Biochemist: The target is a SiaC family regulatory phosphoprotein domain-containing protein from Bacteroidota.

Target sequence: MKELIIDKTNSTPSVEFSAETGHLKIDGRSIPENPGDFFERLLDWIDQYYKNPAEVTRFDLNLEYVNSGSSKYLLGIFRILKRKQDEGYKCIINWYYEEDDEAIFSLGEHYKTSVRLPFNLIEYIQ

Starting nanobody, numbered sequentially: QVQLVESGGGLVQPRGSLRLSCAASGFTFSNYIMSWYRQAPGKEREMVSTIYNNSDITNYSDSVKGRFTISRDNAKNTVYLHMNSLKPEDTAVYYCNADNFRTNPWGQGTQVTVSS

Predicted starting complex, target first:
């Protein structure tokens, strides 16, 4: 299965999804005016990926800003992962936040409590 | 400074056992995914085993499944590789690796030699 690689822009994060390794990475800002145009590509890729996934799926998210539309799509992705976990697929979510970024930390806490997945909140220091 | 120090390598007979240790310092150990890799002379470095942050999830290469066991002790900042039923093809330098998305440090390696 082909990797999904999307370059970072001022309003959308970089994406690097590898089916071979099961390592899914999103890094940057997510403030698109039309979140569907960006996130539907990710959802389509994830749907195809789970037809023959890696043994363990690792999802790393390092986000700086997340608008409300983006946050709804992210929740949708996590609910897909939860459904796949219930089917027996292994996954782990690593949500990274900067030490003083209470908004990103609080969003991560919300996701962690909203879905029952292996969900780690990981602080990093500049 | 982030530091990974491997130990426990040596010379062992076929079908023997060996335990490798990797002591970590300079970072919050529990947040890192820990892996063992190995590299035989003239070959590319290859993954042997990974233990994810939350220690209940592990992954093994097909060549070591059923023979090797990875574990971690977050209180001691140490990851282990228990190697059983060793074969000459397991001869390599074994490297400890840590990964937290931002940094990916490596240890210096420890030699394992399985004599025929």
């Amino acid at each position: 299965m082909k990797e999904l690689i999307i370059d970072k822009t001022n309003s959308t994060p970089s994406v690097e999804f590898s089916a071979e390794t099961g390592h899914l990475k999103i890094d940057g800002r997510s403030i698109p005016e039309n979140p569907g145009d960006f996130f539907e590509r990710l959802l389509d890729w994830i749907d195809q990926y789970y037809k023959n996934p890696a043994e363990v799926t690792r999802f790393d998210l390092n986000l700086e800003y997340v608008n409300s539309g983006s946050s709804k799509y992210l929740l949708g992705i996590f609910r897909i992962l939860k459904r796949k976990q219930d089917e027996g697929y292994k996954c782990i979510i690593n949500w990274y936040y900067e030490e003083d970024d209470e908004a990103i930390f609080s969003l991560g806490e919300h996701y962690k409590t909203s879905v029952r997945l292996p969900f780690n909140l990981i602080e990093y220091i500049q | 400074q982030v530091q990974l120090v491997e130990s426990g390598g040596g010379l062992v007979q076929p079908r023997g056992s060996l335990r490798l240790s990797c002591a970590a310092s300079g970072f919050t150990f529990s947040n890192y995914i820990m892996s063992w890799y190995r590299q035989a002379p003239g070959k590319e470095r290859e993954m042997v085993s990974t233990i994810y942050n939350n220690s209940d999830i592990t992954n093994y290469s097909d060549s070591v499944k059923g023979r090797f066991t990875i574990s971690r002790d977050n209180a001691k900042n140490t990851v282990y590789l228990h190697m059983n039923s060793l074969k000459p093809e397991d001869t390599a330098v074994y490297y400890c690796n840590a990964d937290n998305f931002r940094t990916n440090p490596w240890g210096q390696g420890t030699q394992v030699t399985v004599s025929s």

Structural biologist: All structures and binding effects here are computed, and none is measured.

Biochemist: How does N53H in the nanobody's CDR2 look for binding?

Structural biologist: Poor; predicted binding deteriorates sharply. The binder's Asn53 hydrogen-bonds to Asn94 on a target strand, and with histidine there is no reliable pose. The larger ring may be unable to reproduce the amide's bonding geometry. The starting design remains our template.

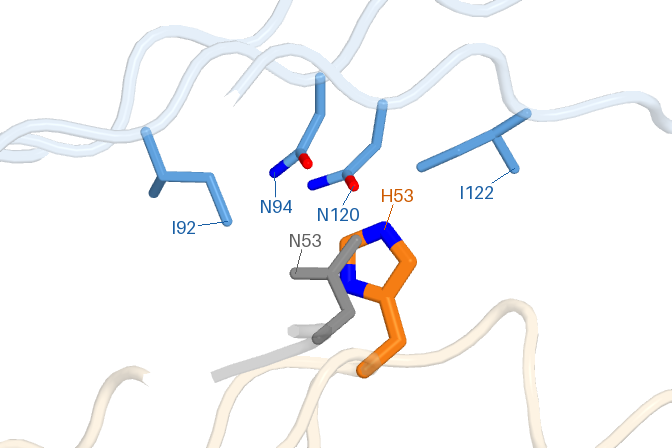
N53H beside target Asn94 and Asn120, with the old side chain gray, the new one orange and target residues blue. In every panel, a dashed line is a polar contact in that particular model; only those that persist from model to model count as bonds in the text.

Biochemist: So if I introduce Y52W in CDR2 and F101I in CDR3, does binding go down?

Structural biologist: Yes, it is predicted to drop steeply. Tyr52 rests against the target's Val56, Arg58 and Ile92, while Phe101 covers its Lys25, Asp27, Asp60, Asn62 and Tyr96. The variant cannot be placed with confidence. Either extra bulk at 52 or losing the flat ring at 101 could be responsible.

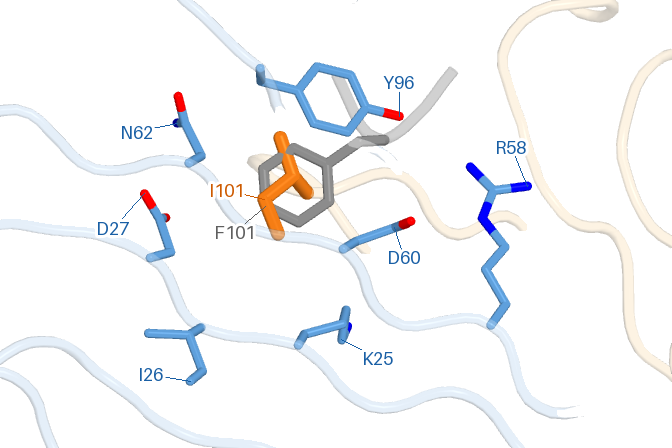
F101I near target Lys25, Asp27, Asp60, Asn62 and Tyr96.

Biochemist: Say we engineer N53H and N54Y into CDR2. Gain, loss, or no real change?

Structural biologist: A large predicted loss, with no convincing pose. Asn54 only grazes the target's Ile92 and Asn120. Since N53H is damaging alone, we learn only that tyrosine next door doesn't rescue it.

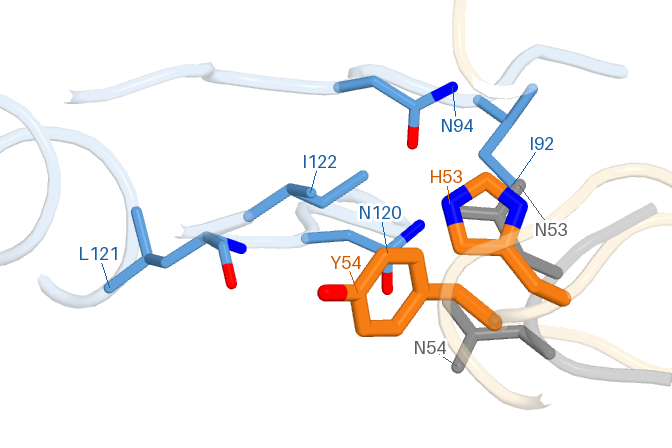
N53H and N54Y overlaid on the template's pose, near target Ile92, Asn94 and Asn120.

Biochemist: How do N59L in CDR2 and F101W look together?

Structural biologist: Promising: predicted binding improves greatly. Asn59 hardly reaches the target's Glu55, whereas leucine packs against it, plausibly along the nonpolar part of its side chain. Trp101 keeps the phenylalanine's partners and adds the target's Leu61. Both edits enter the template, though this round cannot divide the credit.

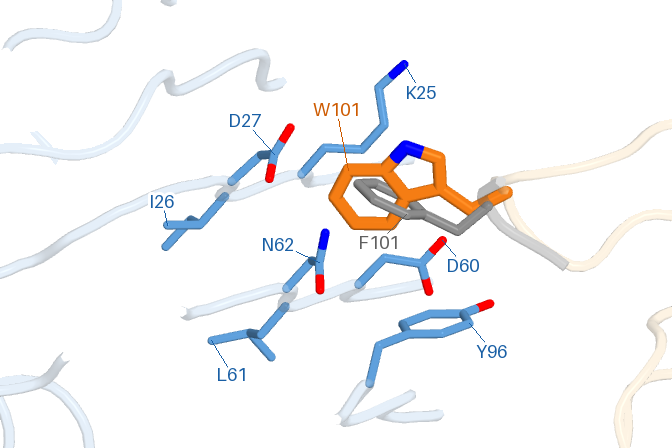
F101W near target Asp27, Leu61, Asn62 and Tyr96.

Biochemist: If I introduce D99S in CDR3, does binding go down?

Structural biologist: No, it goes up in the prediction. Asp99's salt bridge with the target's Arg58 becomes a serine hydrogen bond. That arginine also gains packing from the binder's Tyr52 and a backbone hydrogen bond with its Asn100, which now lies against target Tyr96. In exchange, backbone bonds from Asn53 to target Asn120 and from Asn100 to Tyr96 disappear, as does Trp101's contact with target Lys25. The smaller serine may let the loops settle better around Arg58. It joins the template.

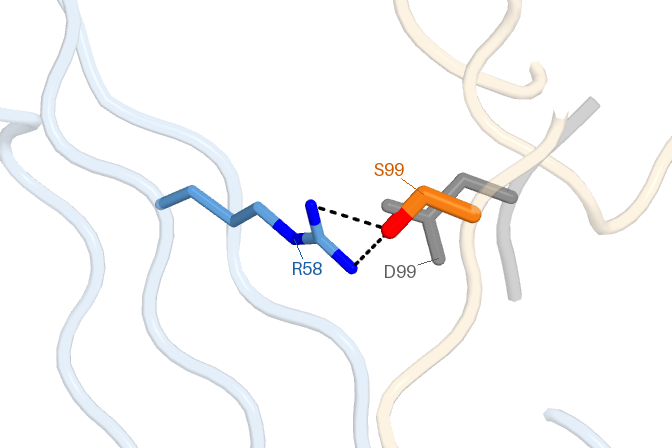
D99S beside target Arg58.

Biochemist: Say we put R102H into CDR3. Gain, loss, or no real change?

Structural biologist: A predicted loss. Both residues merely brush the target's Tyr124, so the explanation may lie elsewhere. Trp101 recovers its contact with target Lys25, but Tyr52 and Asn100 lose theirs with Arg58, and Asn100 no longer packs against Tyr96. Arg102 may help the loop hold its position, and it stays.

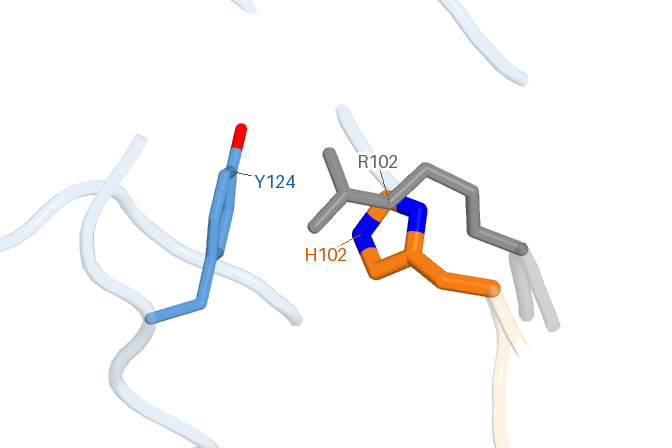
R102H beside target Tyr124.

Biochemist: How does N53H with S99Y look?

Structural biologist: Poor; computed binding deteriorates badly, leaving no dependable pose. The edits replace side chains that hydrogen-bond to the target's Asn94 and Arg58. N53H could account for this by itself, so the tyrosine's effect is unclear.

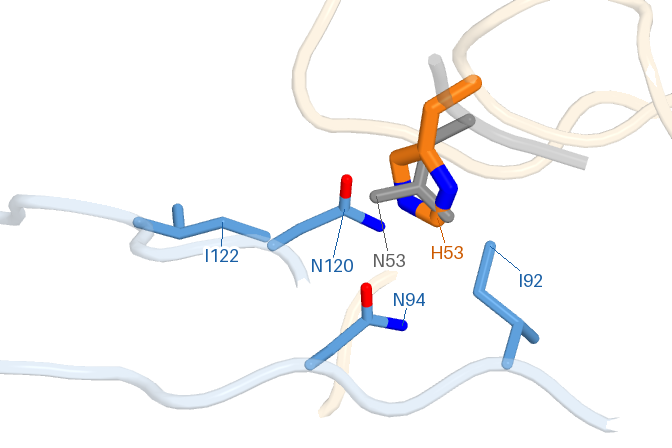
N53H overlaid on the template's pose, near target Asn94 and Asn120.

Biochemist: If I introduce I33W in CDR1 and N100K in CDR3, does binding go down?

Structural biologist: Yes, the prediction falls a long way, and the pose becomes uncertain. Ile33 packs against the target's Arg58, and Asn100 contacts both Arg58 and Tyr96. Tryptophan could crowd that arginine and lysine could repel it, but the effects aren't separated.

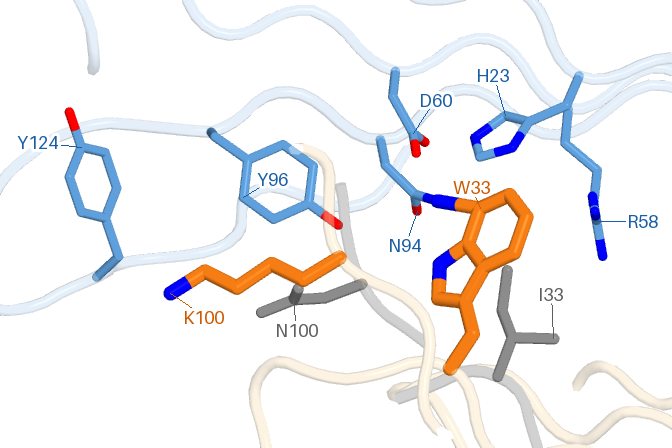
I33W and N100K near target Arg58, Asp60 and Tyr96.

Biochemist: Say we engineer in Y52F and N100G. Gain, loss, or no real change?

Structural biologist: A heavy predicted loss, without a trustworthy pose. Both original residues touch the target's Arg58. Phenylalanine lacks Tyr52's hydroxyl, while glycine removes the side chain beside target Tyr96 and may loosen CDR3. Either could matter.

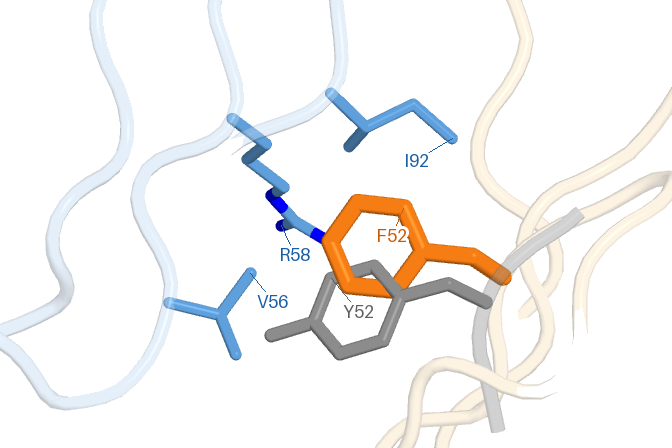
Y52F near target Val56, Arg58 and Ile92.

Biochemist: How do L59Y and N100R look?

Structural biologist: Poor; binding is expected to be much weaker, and no clear pose emerges. Tyrosine may fit against the target's Glu55 less well than leucine does, or Arg100 may bring unwelcome positive charge toward its Arg58.

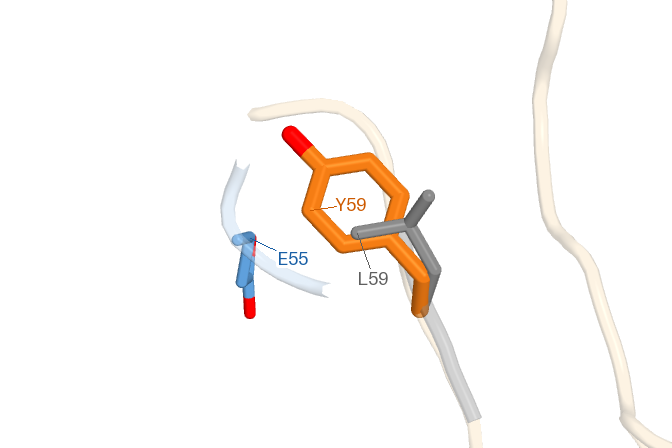
L59Y overlaid on the template's pose, beside target Glu55.

Biochemist: And if I introduce I33L with N100R, does binding go down?

Structural biologist: Yes, predicted binding drops sharply, with no settled pose. Leucine keeps isoleucine's size but changes the branching against the target's Arg58. Every design replacing Asn100 so far fares badly, which suggests that it matters, although each carries another edit.

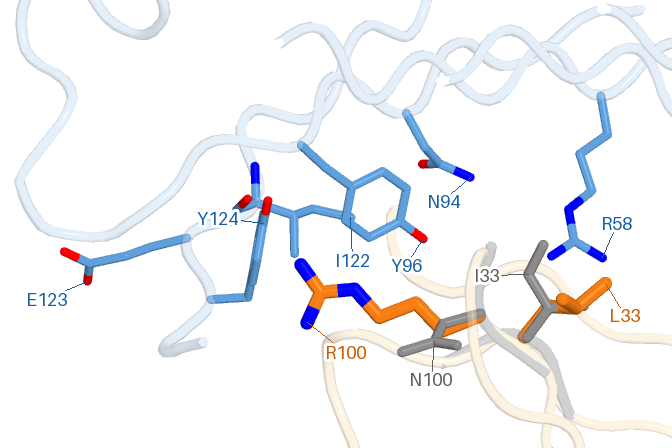
I33L and N100R overlaid on the template's pose, near target Arg58, Tyr96 and Tyr124.

Biochemist: Say we make I57W in CDR2. Gain, loss, or no real change?

Structural biologist: A large predicted loss. Ile57 makes a hydrophobic contact with Val56 in a target loop, and the tryptophan variant finds no reliable placement. This edit stands alone, and the likely reading is that the site suits a compact side chain better than a broad double ring.

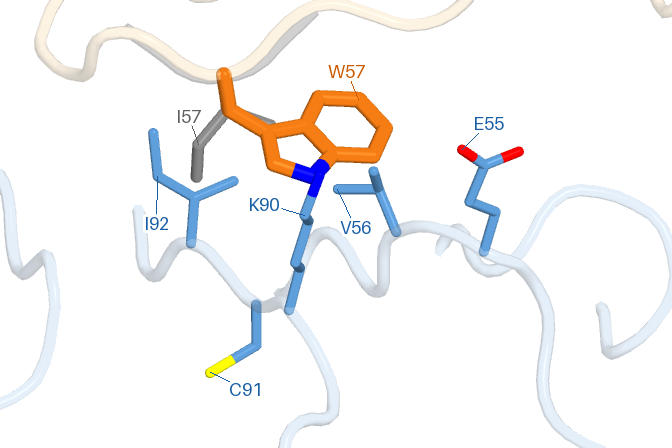
I57W overlaid on the template's pose, near target Val56, Lys90 and Ile92.

Biochemist: How does the reversion W101F look?

Structural biologist: Unremarkable, with predicted binding essentially unchanged. In the current template, Trp101 lies against the target's Asp27, Asn62 and Tyr96. Phenylalanine keeps those, adds Lys25 and Asp60, and makes a backbone hydrogen bond to Tyr96. Asn53 regains its backbone bond to target Asn120, but Tyr52's packing on Arg58 and Asn100's on Tyr96 are lost.

Either ring seems to serve. That hints that Leu59 contributes to the earlier paired gain, though Ser99 has since changed the setting. The template keeps tryptophan.

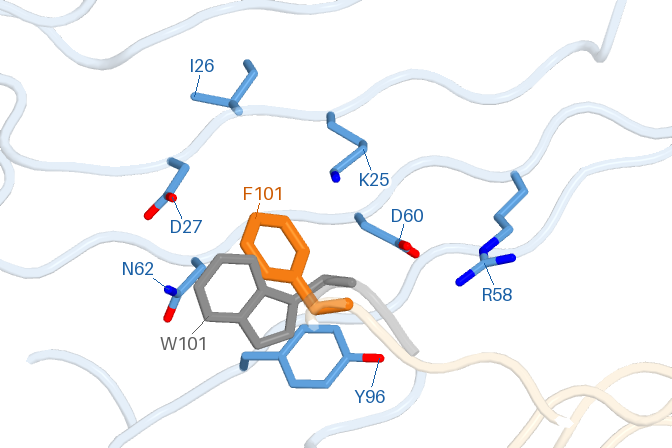
W101F near target Lys25, Asp27, Asp60, Asn62 and Tyr96.

Biochemist: If I introduce Y52F alone, does binding go down?

Structural biologist: Yes, it is predicted to plunge, and the pose is no longer credible. Only a hydroxyl is removed from the ring that meets the target's Val56, Arg58 and Ile92. Those packing contacts don't explain such sensitivity. This edit could also account for the result with N100G, weakening the case against glycine.

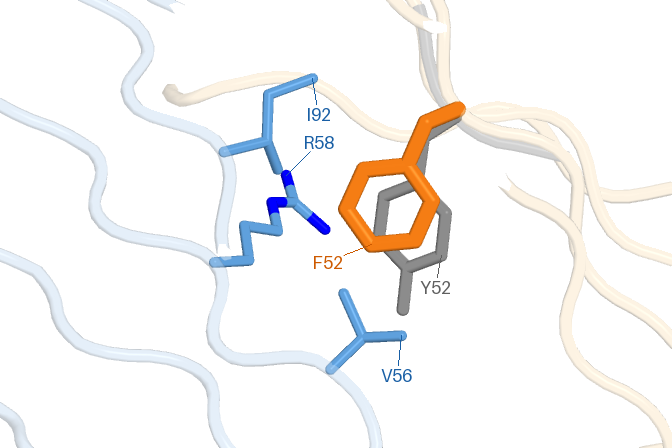
Y52F overlaid on the template's pose, near target Val56, Arg58 and Ile92.

Biochemist: Say we engineer Y52M and N53L into CDR2. Gain, loss, or no real change?

Structural biologist: A major predicted loss, with no convincing placement. Methionine gives up the ring against the target's Val56, Arg58 and Ile92, and leucine's side chain cannot hydrogen-bond to its Asn94. Both positions appear to need more than hydrophobic bulk, though the blame can't be apportioned here.

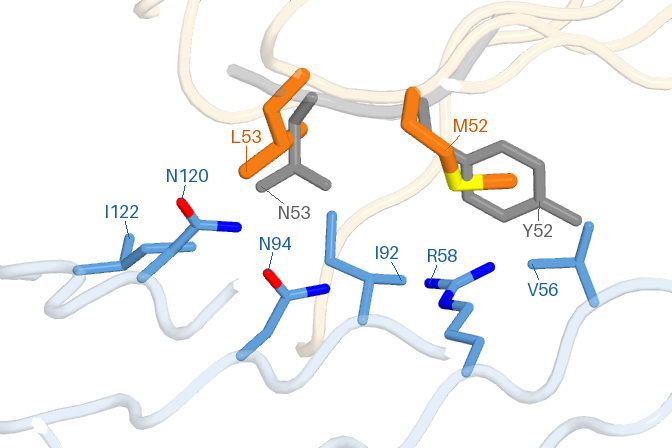
Y52M and N53L overlaid on the template's pose, near target Arg58, Ile92 and Asn94.

Biochemist: How does N31Y in CDR1 look alongside S99Y?

Structural biologist: Poor; modelled binding deteriorates severely, and the pose is unresolved. Asn31 rests on the target's Ile122, and Ser99 hydrogen-bonds to its Arg58. Large rings may crowd either site, but neither edit is tested alone.

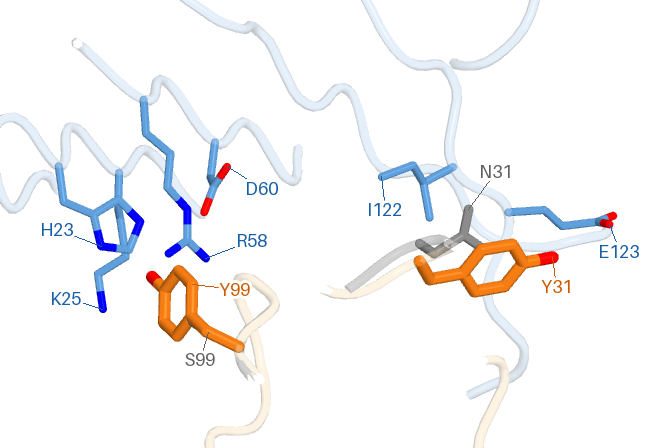
N31Y and S99Y overlaid on the template's pose, near target Arg58 and Ile122.

Biochemist: Which design comes out best overall?

Structural biologist: The one carrying N59L, D99S and F101W. Its predicted binding is far better than the starting design's, with moderate confidence in the interface.

Final sequence: QVQLVESGGGLVQPRGSLRLSCAASGFTFSNYIMSWYRQAPGKEREMVSTIYNNSDITLYSDSVKGRFTISRDNAKNTVYLHMNSLKPEDTAVYYCNASNWRTNPWGQGTQVTVSS

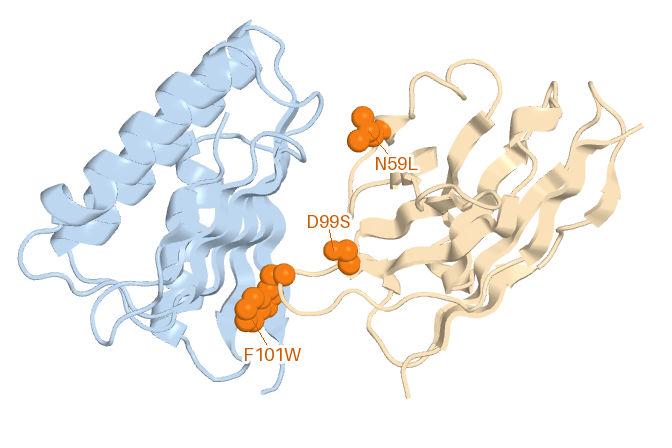
The final complex, with the target pale blue, the binder pale orange and side chains that differ from the start as orange spheres.

Biochemist: What does this target want from a binder?

Structural biologist: The predictions favor close contact around its Arg58, made by the binder's Ile33, Tyr52, Ser99 and Asn100. At 99, a small neutral hydrogen-bonding side chain does better than a salt-bridging aspartate.

In CDR2, they favor tyrosine specifically at 52, asparagine at 53 facing target Asn94, and compact isoleucine at 57 against target Val56. The binder's Leu59 packs against target Glu55, which also forms a salt bridge with framework Lys65. In CDR3, either tryptophan or phenylalanine at 101 can cover the target's Asp27, Asn62 and Tyr96, and arginine is preferred to histidine at 102.

The clearest edits to avoid are Y52F, N53H and I57W, each strongly unfavorable alone in the predictions. Bulky rings at 31, 33 and 99 and positive charge at 100 also look risky, but that evidence comes only from paired edits.